# Refining a minibinder against a glucosidase 2 subunit beta-like protein

The target is a glucosidase 2 subunit beta-like protein from Percomorphaceae fish, possibly a single domain of it: MEISDLQKKLEIDYGTDWEYLFLNGQCYKLKVYEYMYTLCPFNTVSQKSTEGTEVSLGLWGMWAGPAKNRYSQMVYENGEPCWQGGSRTTSVTLTCGTETGLRSVKEPSKCQYIMDFETPVACQPVLKQRGVHSEL

The starting design is a helical minibinder of 94 residues: SSLEELRKAANVLYEFGRSMLYAMIRRGSGNARRARALLEKIEEERLQVQAIIEEDDDDDDDDVIEEVRELVRAMREILIEMLQEGASDDDDDQ

Predicted starting complex, target first:
């Protein structure tokens, strides 16, 4: 690993207190029907068929949550080209959970994937943060 | 728990430091001695994080969590210093 590669990894936004740094170097898998989905946070998202064909669903792009909860959503972009044009992308929603892991994967629009990812780090203390959400 | 995630973060920071030192040694960097000293400091902080977590304090003690968070922050600052030593050397040859 080159020094420049290490510099790029250290420039990633791991959270205000670097609370998401522990995800680095981890990969989380979920089998949905005949596909195995792999999310490697801050790196790549991929889909592997039972036949062994592996397709990139995106490379780390950015945090994309709303201003009051920016670390609630990751976007991965520039995956394998989609037949209709453009490239595959994945949006990952981070929610509070007791253990860190990938909980669901869906493709609501062609070549656009969404994932639900749970982790204790996404659990907000009552005094630390207020979401701009009236309901729930 | 937050302590467990902080423990994992300390381990990641230590592994980044090890990778950086190894890369500098492989290149024959003149800064490797200083980088080794910085990595030793990171290791000391990581061991202190582990010791605090292994004490009989509960996972939900906010004072303990903040103490560990400050240690992880200190490790981060040392790692950034190591990066500056390595980046300077990397520009000379590449």
């Amino acid at each position: 690993m080159e020094i420049s590669d290490l510099q790029k990894k250290l420039e990633i936004d791991y959270g205000t207190d670097w609370e998401y740094l522990f995800l680095n170097g981890q990969c989380y898998k979920l089998k949905v029907y005949e596909y195995m989905y792999t999310l490697c946070p801050f790196n790549t998202v991929s889909q592997k068929s039972t036949e062994g064909t592996e397709v990139s669903l995106g490379l780390w792009g950015m945090w994309a949550g709303p201003a009051k909860n920016r670390y609630s959503q990751m976007v991965y972009e520039n995956g394998e080209p989609c037949w209709q044009g453009g490239s595959r992308t994945t949006s990952v929603t981070l929610t509070c959970g007791t253990e860190t892991g990938l909980r669901s994967v869906k493709e609501p629009s062609k070549c656009q994937y969404i994932m639900d990812f749970e982790t204790p780090v996404a659990c907000q203390p009552v005094l630390k943060q207020r979401g701009v959400h009236s309901e729930l | 728990s937050s302590l467990e995630e902080l423990r994992k973060a300390a381990n990641v920071l230590y592994e980044f430091g090890r990778s950086m030192l190894y890369a500098m040694i492989r290149r024959g960097s003149g800064n490797a001695r200083r980088a080794r000293a910085l990595l030793e400091k990171i290791e000391e902080e990581r061991l202190q994080v582990q010791a605090i977590i292994e004490e009989d304090d509960d996972d939900d003690d906010d004072d303990v969590i903040e103490e560990v968070r400050e240690l992880v922050r200190a490790m981060r600052e040392i790692l950034i210093e190591m990066l500056q030593e390595g980046a300077s050397d990397d520009d000379d040859d590449q």

The site combines helical target residues, including L6, Q7, L10, L21, F22 and V121, with loop residues such as D17 and W18. The binder meets it with two helices. From helix 1, E5 rests on target F22 and V121, K8 on F22, A9 and V12 on L21, L13 on W18 and L21, F16 on L10, and M20 on L6. From helix 3, R69 lies against target D17, R76 against W18, L79 against L10, and L83 against Q7 and L10.

All structures and binding outcomes here are computed, and none has been checked by experiment. Each design is made from the current lead, the best design up to that point, and is compared with it.

## D90E

Swapping binder D90 for glutamate leaves predicted binding about the same. This loop residue has no lasting contact with the target in either form. Glutamate keeps the negative charge and adds one methylene group, which has nothing to reach here. The starting design remains the lead.

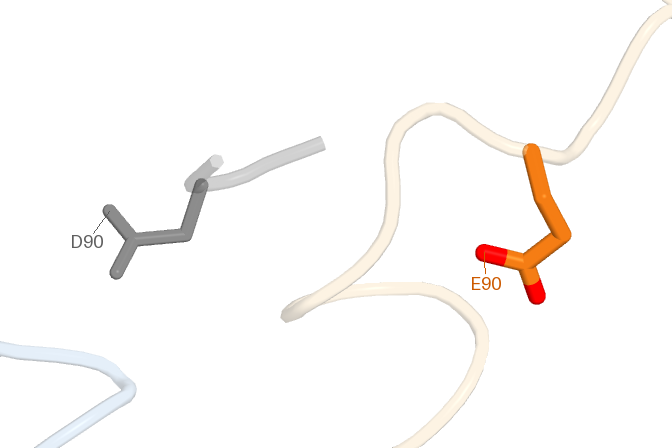
D90E, with the old binder laid onto the new pose, the old side chain in gray and the new in orange; target residues are blue in close-ups, but none is near enough to appear here. In every panel, a dashed line is a polar contact in that particular model; only those that persist from model to model count as bonds in the text.

## R76K

With R76K in helix 3, predicted affinity holds level. Arginine lies against target W18 and lysine does likewise, while binder A9 picks up a contact with target F22. Both side chains offer a long hydrocarbon stem and a positive tip, so the tryptophan ring seems to have no special need for arginine's guanidinium group. The lead keeps R76.

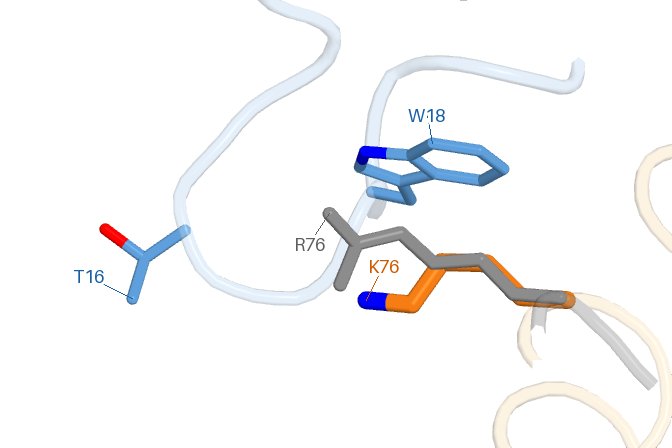
R76K beside target T16 and W18.

## V12S

The V12S swap in helix 1 is expected to reduce affinity. Valine sits against target L21, whereas the serine design yields no reliable bound pose. Serine is smaller and polar, so a likely cause is the loss of nonpolar surface facing the leucine, though there are no dependable new contacts to confirm this. Valine stays.

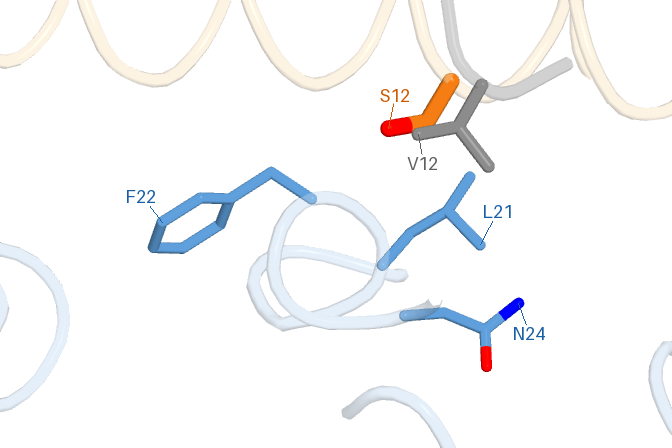
V12S with target L21, F22 and N24.

## S1E

The calculation is indifferent to S1E, at the binder's N-terminus. Serine has no consistent partner, while glutamate comes to rest against target E19, and binder A9 again gains target F22. Two acidic side chains have little to offer each other, which may be why the added contact brings no benefit. The swap is not kept.

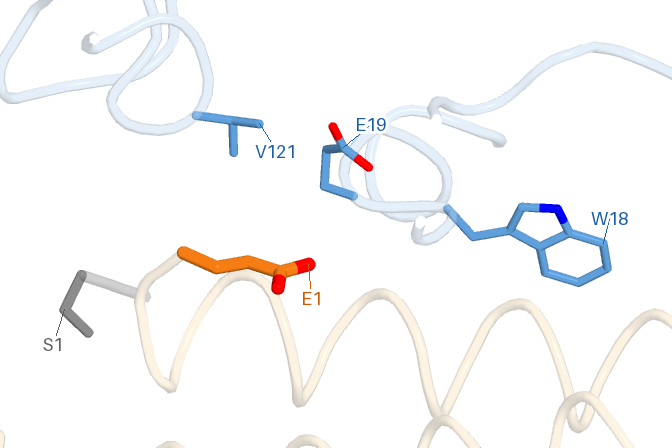
S1E near target W18, E19 and V121, with the old binder laid onto the new pose.

## L13Y

Predicted binding is weaker with L13Y. In the lead, this helix 1 leucine nestles against both W18 and L21 of the target; with tyrosine, the binder cannot be placed with confidence. A longer, rigid ring ending in a hydroxyl probably fits poorly in a nonpolar space that suits leucine. L13 is retained.

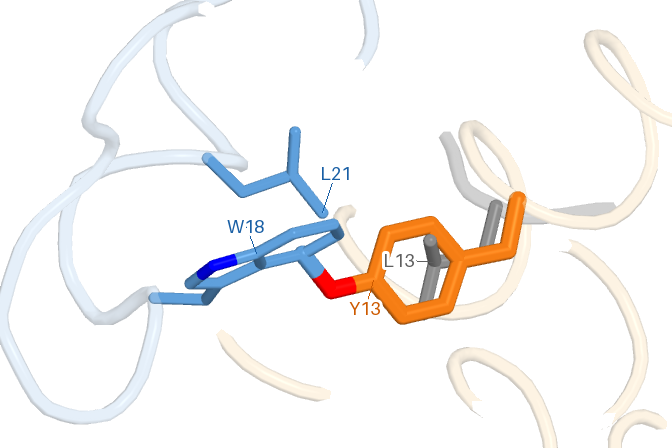
L13Y with target W18 and L21.

## R27N

Replacing binder R27 with asparagine makes no appreciable difference to predicted affinity. The arginine, far along helix 1, has no stable target contact, and asparagine only grazes target I3. Removing the positive charge at this edge of the site appears to cost little and gain little, so the lead is unchanged.

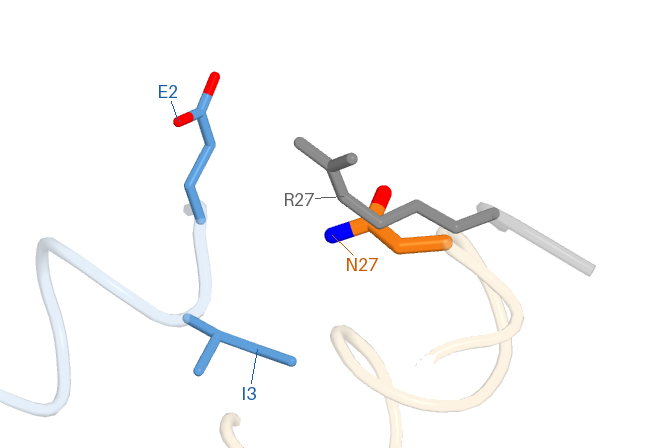
R27N near target E2 and I3.

## M20L

M20L is favored by the calculation. Methionine at this helix 1 position touches target L6, and leucine holds that contact while also engaging target I3.

Both residues are hydrophobic, so the difference is plausibly one of shape. Methionine is slender and flexible, whereas a branched side chain presents a broader end to neighboring aliphatic groups and has less freedom to lose on binding. The M20L design becomes the current lead.

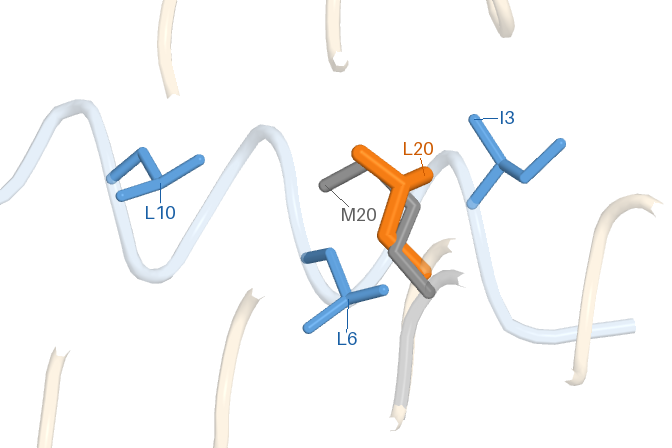
M20L among target I3, L6 and L10.

## A9F

Predicted affinity falls sharply with A9F, in helix 1. The lead's alanine just brushes target L21 and F22, and the phenylalanine design has no trustworthy bound pose.

A light contact can look like room for a larger hydrophobic residue, but it can also mean that the backbone lies close to the target and only a small side chain fits. The result suggests the latter, with the phenyl ring keeping helix 1 from seating. Alanine stays.

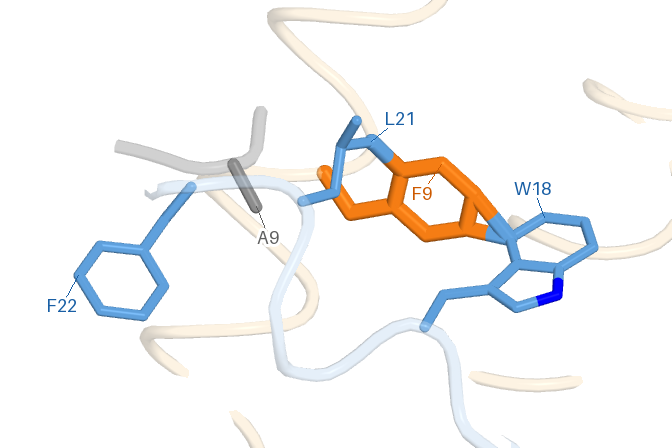
A9F with target W18, L21 and F22.

## E5I

Predicted binding is stronger with E5I, near the start of helix 1. In the current lead the glutamate contacts only target F22. Isoleucine keeps F22 and also lies against target P120 and V121.

Phenylalanine, proline and valine form a nonpolar patch with no side-chain partner for a carboxylate. Isoleucine can probably cover it without the cost of pulling a charge away from water. The swap is carried forward, giving the lead E5I/M20L.

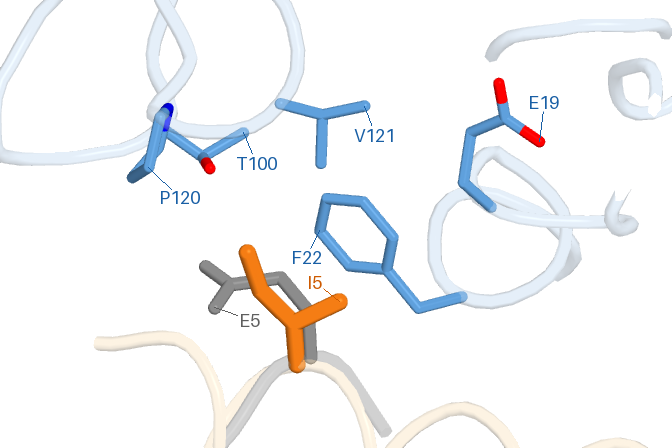
E5I with target E19, F22, T100, P120 and V121.

## R33G

R33G, in helix 2, has essentially no effect on predicted binding. Neither arginine nor glycine makes a persistent contact with the target. Glycine generally destabilizes helices, but any such cost does not show in this comparison. The lead keeps its arginine.

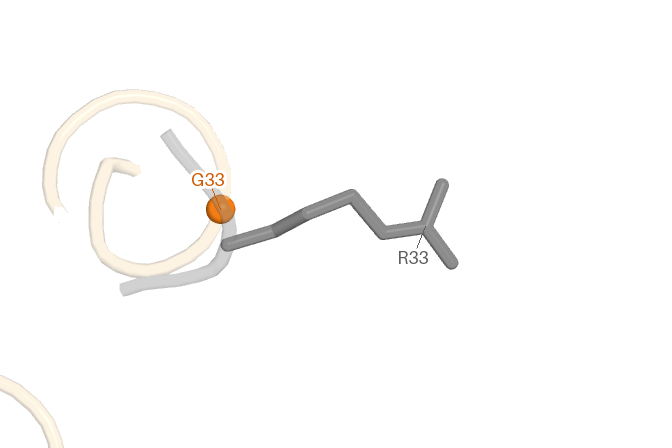
R33G, with no target residue close enough to be drawn.

## D63E

The D63E design comes out about even with the lead in predicted affinity. This helix 3 position stays clear of the target with either acidic residue. Elsewhere, binder F16 loses a contact with target K9, apparently without consequence. The swap is set aside.

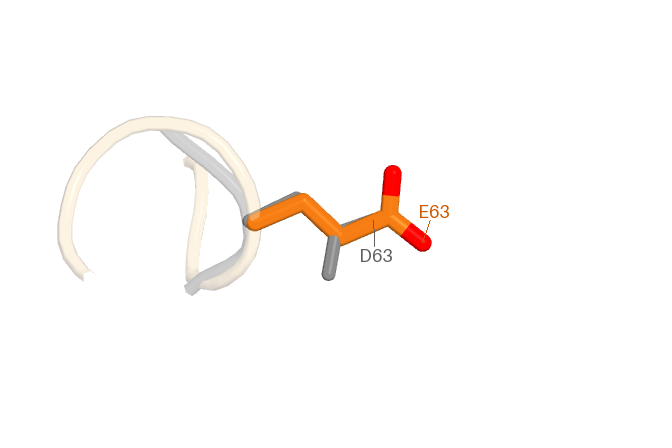
D63E, which has no target residue near enough to show.

## K8N

K8N, in helix 1, is strongly disfavored by the calculation. Lysine lies against target F22, while asparagine loses that ring and only skims target L21. The change also spreads along the helix, as binder I5 parts from target F22 and binder V12 from target N24.

Although lysine is charged, its long stem can serve as a hydrophobic surface against an aromatic ring. Short, polar asparagine cannot do the same, and the neighboring losses suggest that this stretch of helix shifts as a result. K8 is retained.

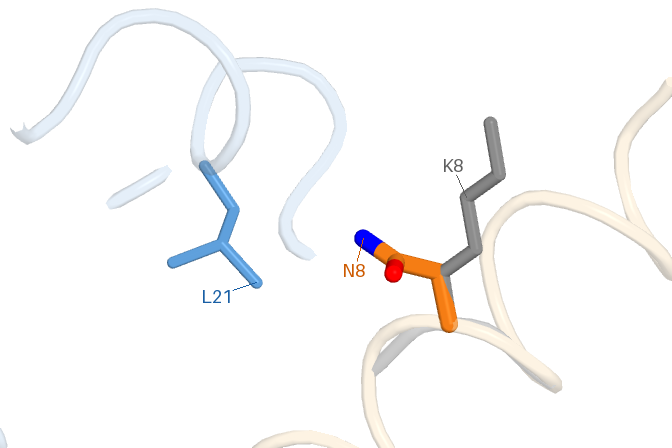
K8N beside target L21, with the old binder laid onto the new pose.

## R76M

Predicted affinity neither rises nor falls appreciably with R76M. Methionine rests on target W18, as arginine does and as lysine did earlier. Since methionine is uncharged, the three variants together suggest that a long side chain against the ring is enough and that the positive charge is optional. The lead still carries R76.

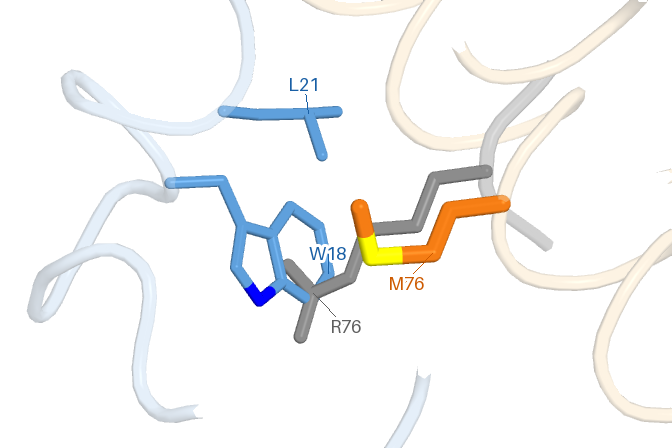
R76M with target W18 and L21.

## A87L

A87L, toward the end of helix 3, is expected to enhance affinity greatly. Alanine makes only glancing contact with target I3 and Q7, whereas leucine settles against Q7. In helix 1, binder M24 gains target I3, and V12 loses target N24.

Glutamine has a polar tip, but its methylene groups offer a surface for leucine to cover. The larger residue probably fills space that alanine leaves open, and it may help this end of the binder close around the target's N-terminal helix. Unlike A9, this lightly touching alanine appears to have room to grow. The current lead is now E5I/M20L/A87L.

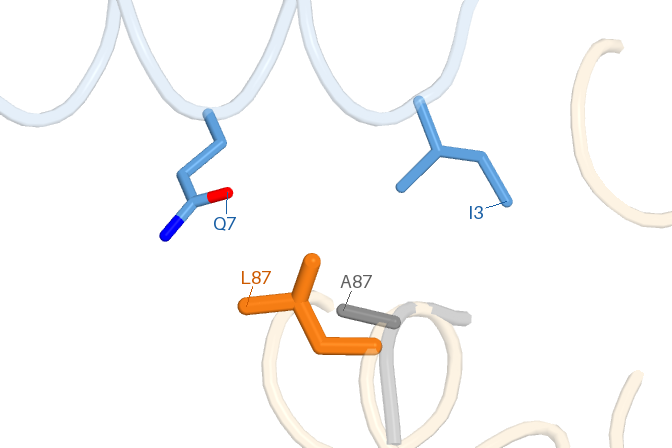
A87L with target I3 and Q7.

## V12I/I80M

Predicted affinity rises when V12I in helix 1 and I80M in helix 3 are made together. Valine contacts only target L21, while isoleucine reaches L21, F22 and N24. At position 80, isoleucine has no regular target contact, and methionine lightly touches target L10 and W18.

The extra carbon at position 12 may extend the nonpolar coverage, which would agree with the weaker predicted binding of serine there. Methionine's longer reach could help as well. Neither swap is tried alone, so the gain belongs to the pair, and both enter the lead.

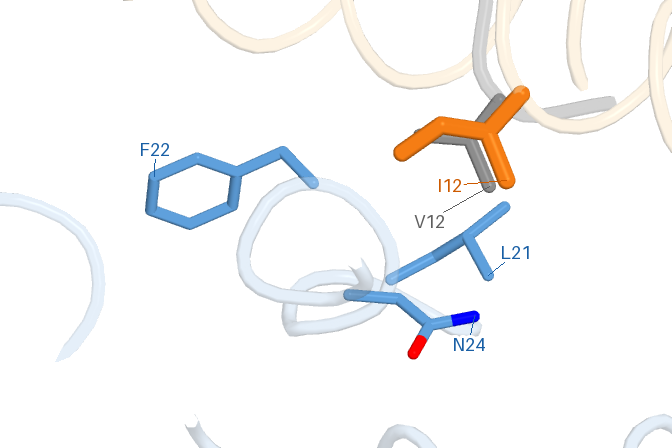
V12I, one of the paired swaps, with target L21, F22 and N24.

## R27E

The calculation rates R27E about equal to the current lead. Arginine now brushes target I3. Glutamate lies against I3 and forms a hydrogen bond to its backbone, and binder A23 also gains I3. However, the new carboxylate sits close to the like charge of target E2.

Repulsion may offset the new interactions, or this edge position may simply matter little, as the asparagine variant suggests. The swap is not adopted.

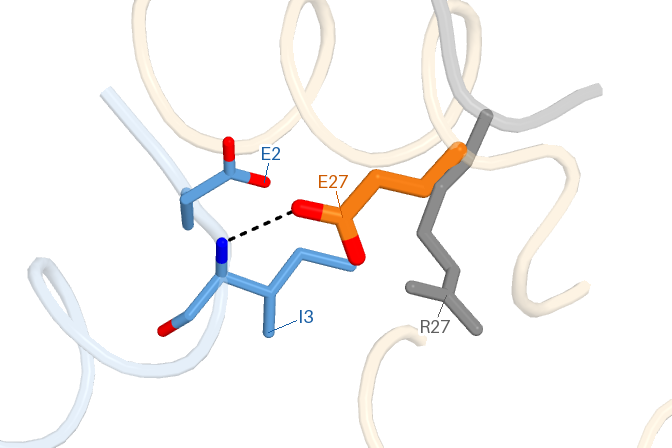
R27E next to target E2 and I3.

## L20I

Predicted binding is much the same with L20I. Leucine sits firmly on target I3 and L6, while isoleucine touches I3, L6 and L10 only lightly. The packing around target I3 is redistributed, with binder A23 and L87 gaining contact and M24 losing it.

Those neighbors may make up for the looser fit. Either branched isomer seems acceptable at position 20, and the lead keeps leucine.

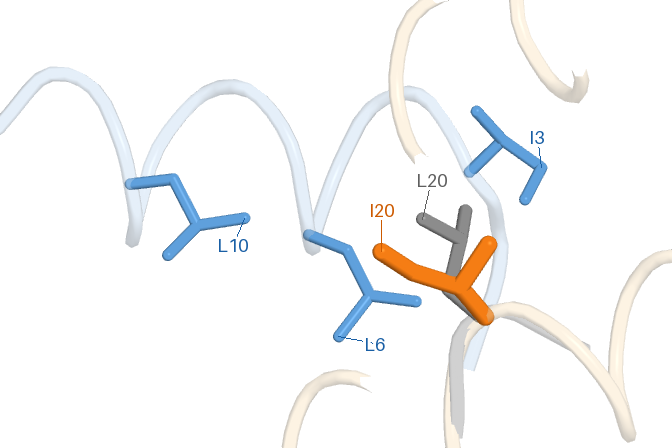
L20I among target I3, L6 and L10.

## R27Y

R27Y leaves predicted affinity roughly where it is. Tyrosine trades arginine's slight contact with target I3 for packing against target E2, and binder R26 loses its hydrogen bond to the backbone of target M1. With positive, neutral polar, negative and aromatic residues all performing alike, position 27 appears to have little influence. R27 stays.

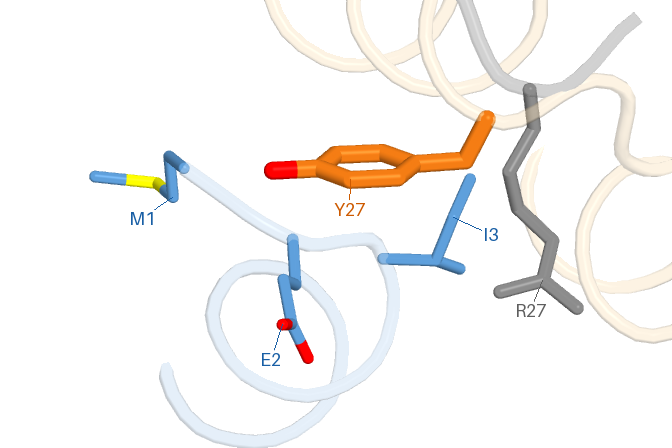
R27Y with target M1, E2 and I3.

## The resulting binder

The best design overall carries E5I/V12I/M20L/I80M/A87L: SSLEILRKAANILYEFGRSLLYAMIRRGSGNARRARALLEKIEEERLQVQAIIEEDDDDDDDDVIEEVRELVRAMREILMEMLQEGLSDDDDDQ

Its predicted binding is much stronger than that of the starting design, and its interface is modelled with confidence. Alongside extensive nonpolar packing, binder R73 forms a salt bridge with target D17, and binder R26 donates a hydrogen bond to the backbone of target M1.

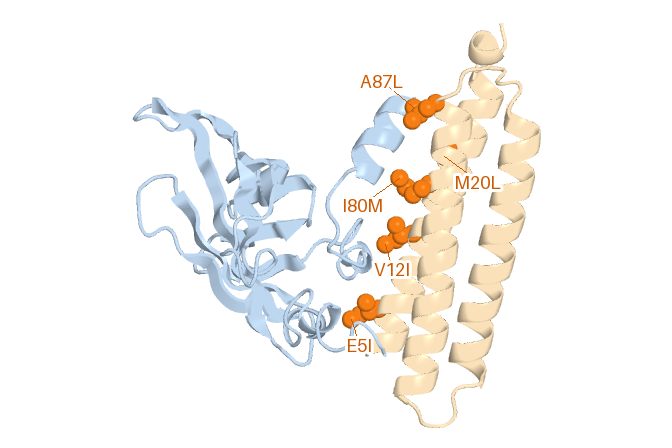
The whole final complex, with the target in pale blue, the binder in pale orange and the side chains that differ from the start as orange spheres.

## What this target wants from a binder

The predictions favor well-fitted aliphatic side chains along binder helix 1. Isoleucine at position 5 covers target F22, P120 and V121, leucine at 13 meets W18 and L21, and leucine or isoleucine at 20 faces I3 and L6. Position 12 favors a nonpolar residue against target L21, with isoleucine supported in combination with M80. Position 9 is best left small, and position 8 does far better with long-stemmed lysine than with asparagine.

On helix 3, the calculation strongly favors leucine over alanine at 87, against target Q7. Position 76 accepts arginine, lysine or methionine beside target W18. Binder F16, L79 and L83 all pack around target L10, though their importance, like that of the R73 salt bridge, is not tested by any swap.

The predictions argue against aromatic bulk at binder positions 9 and 13, and against short polar residues at 8 and 12. They show little to gain from the swaps tried at 1, 27, 33, 63 and 90, which lie at the rim or away from the target. What they favor is fuller coverage of the target's nonpolar surface, with each side chain sized to the space available.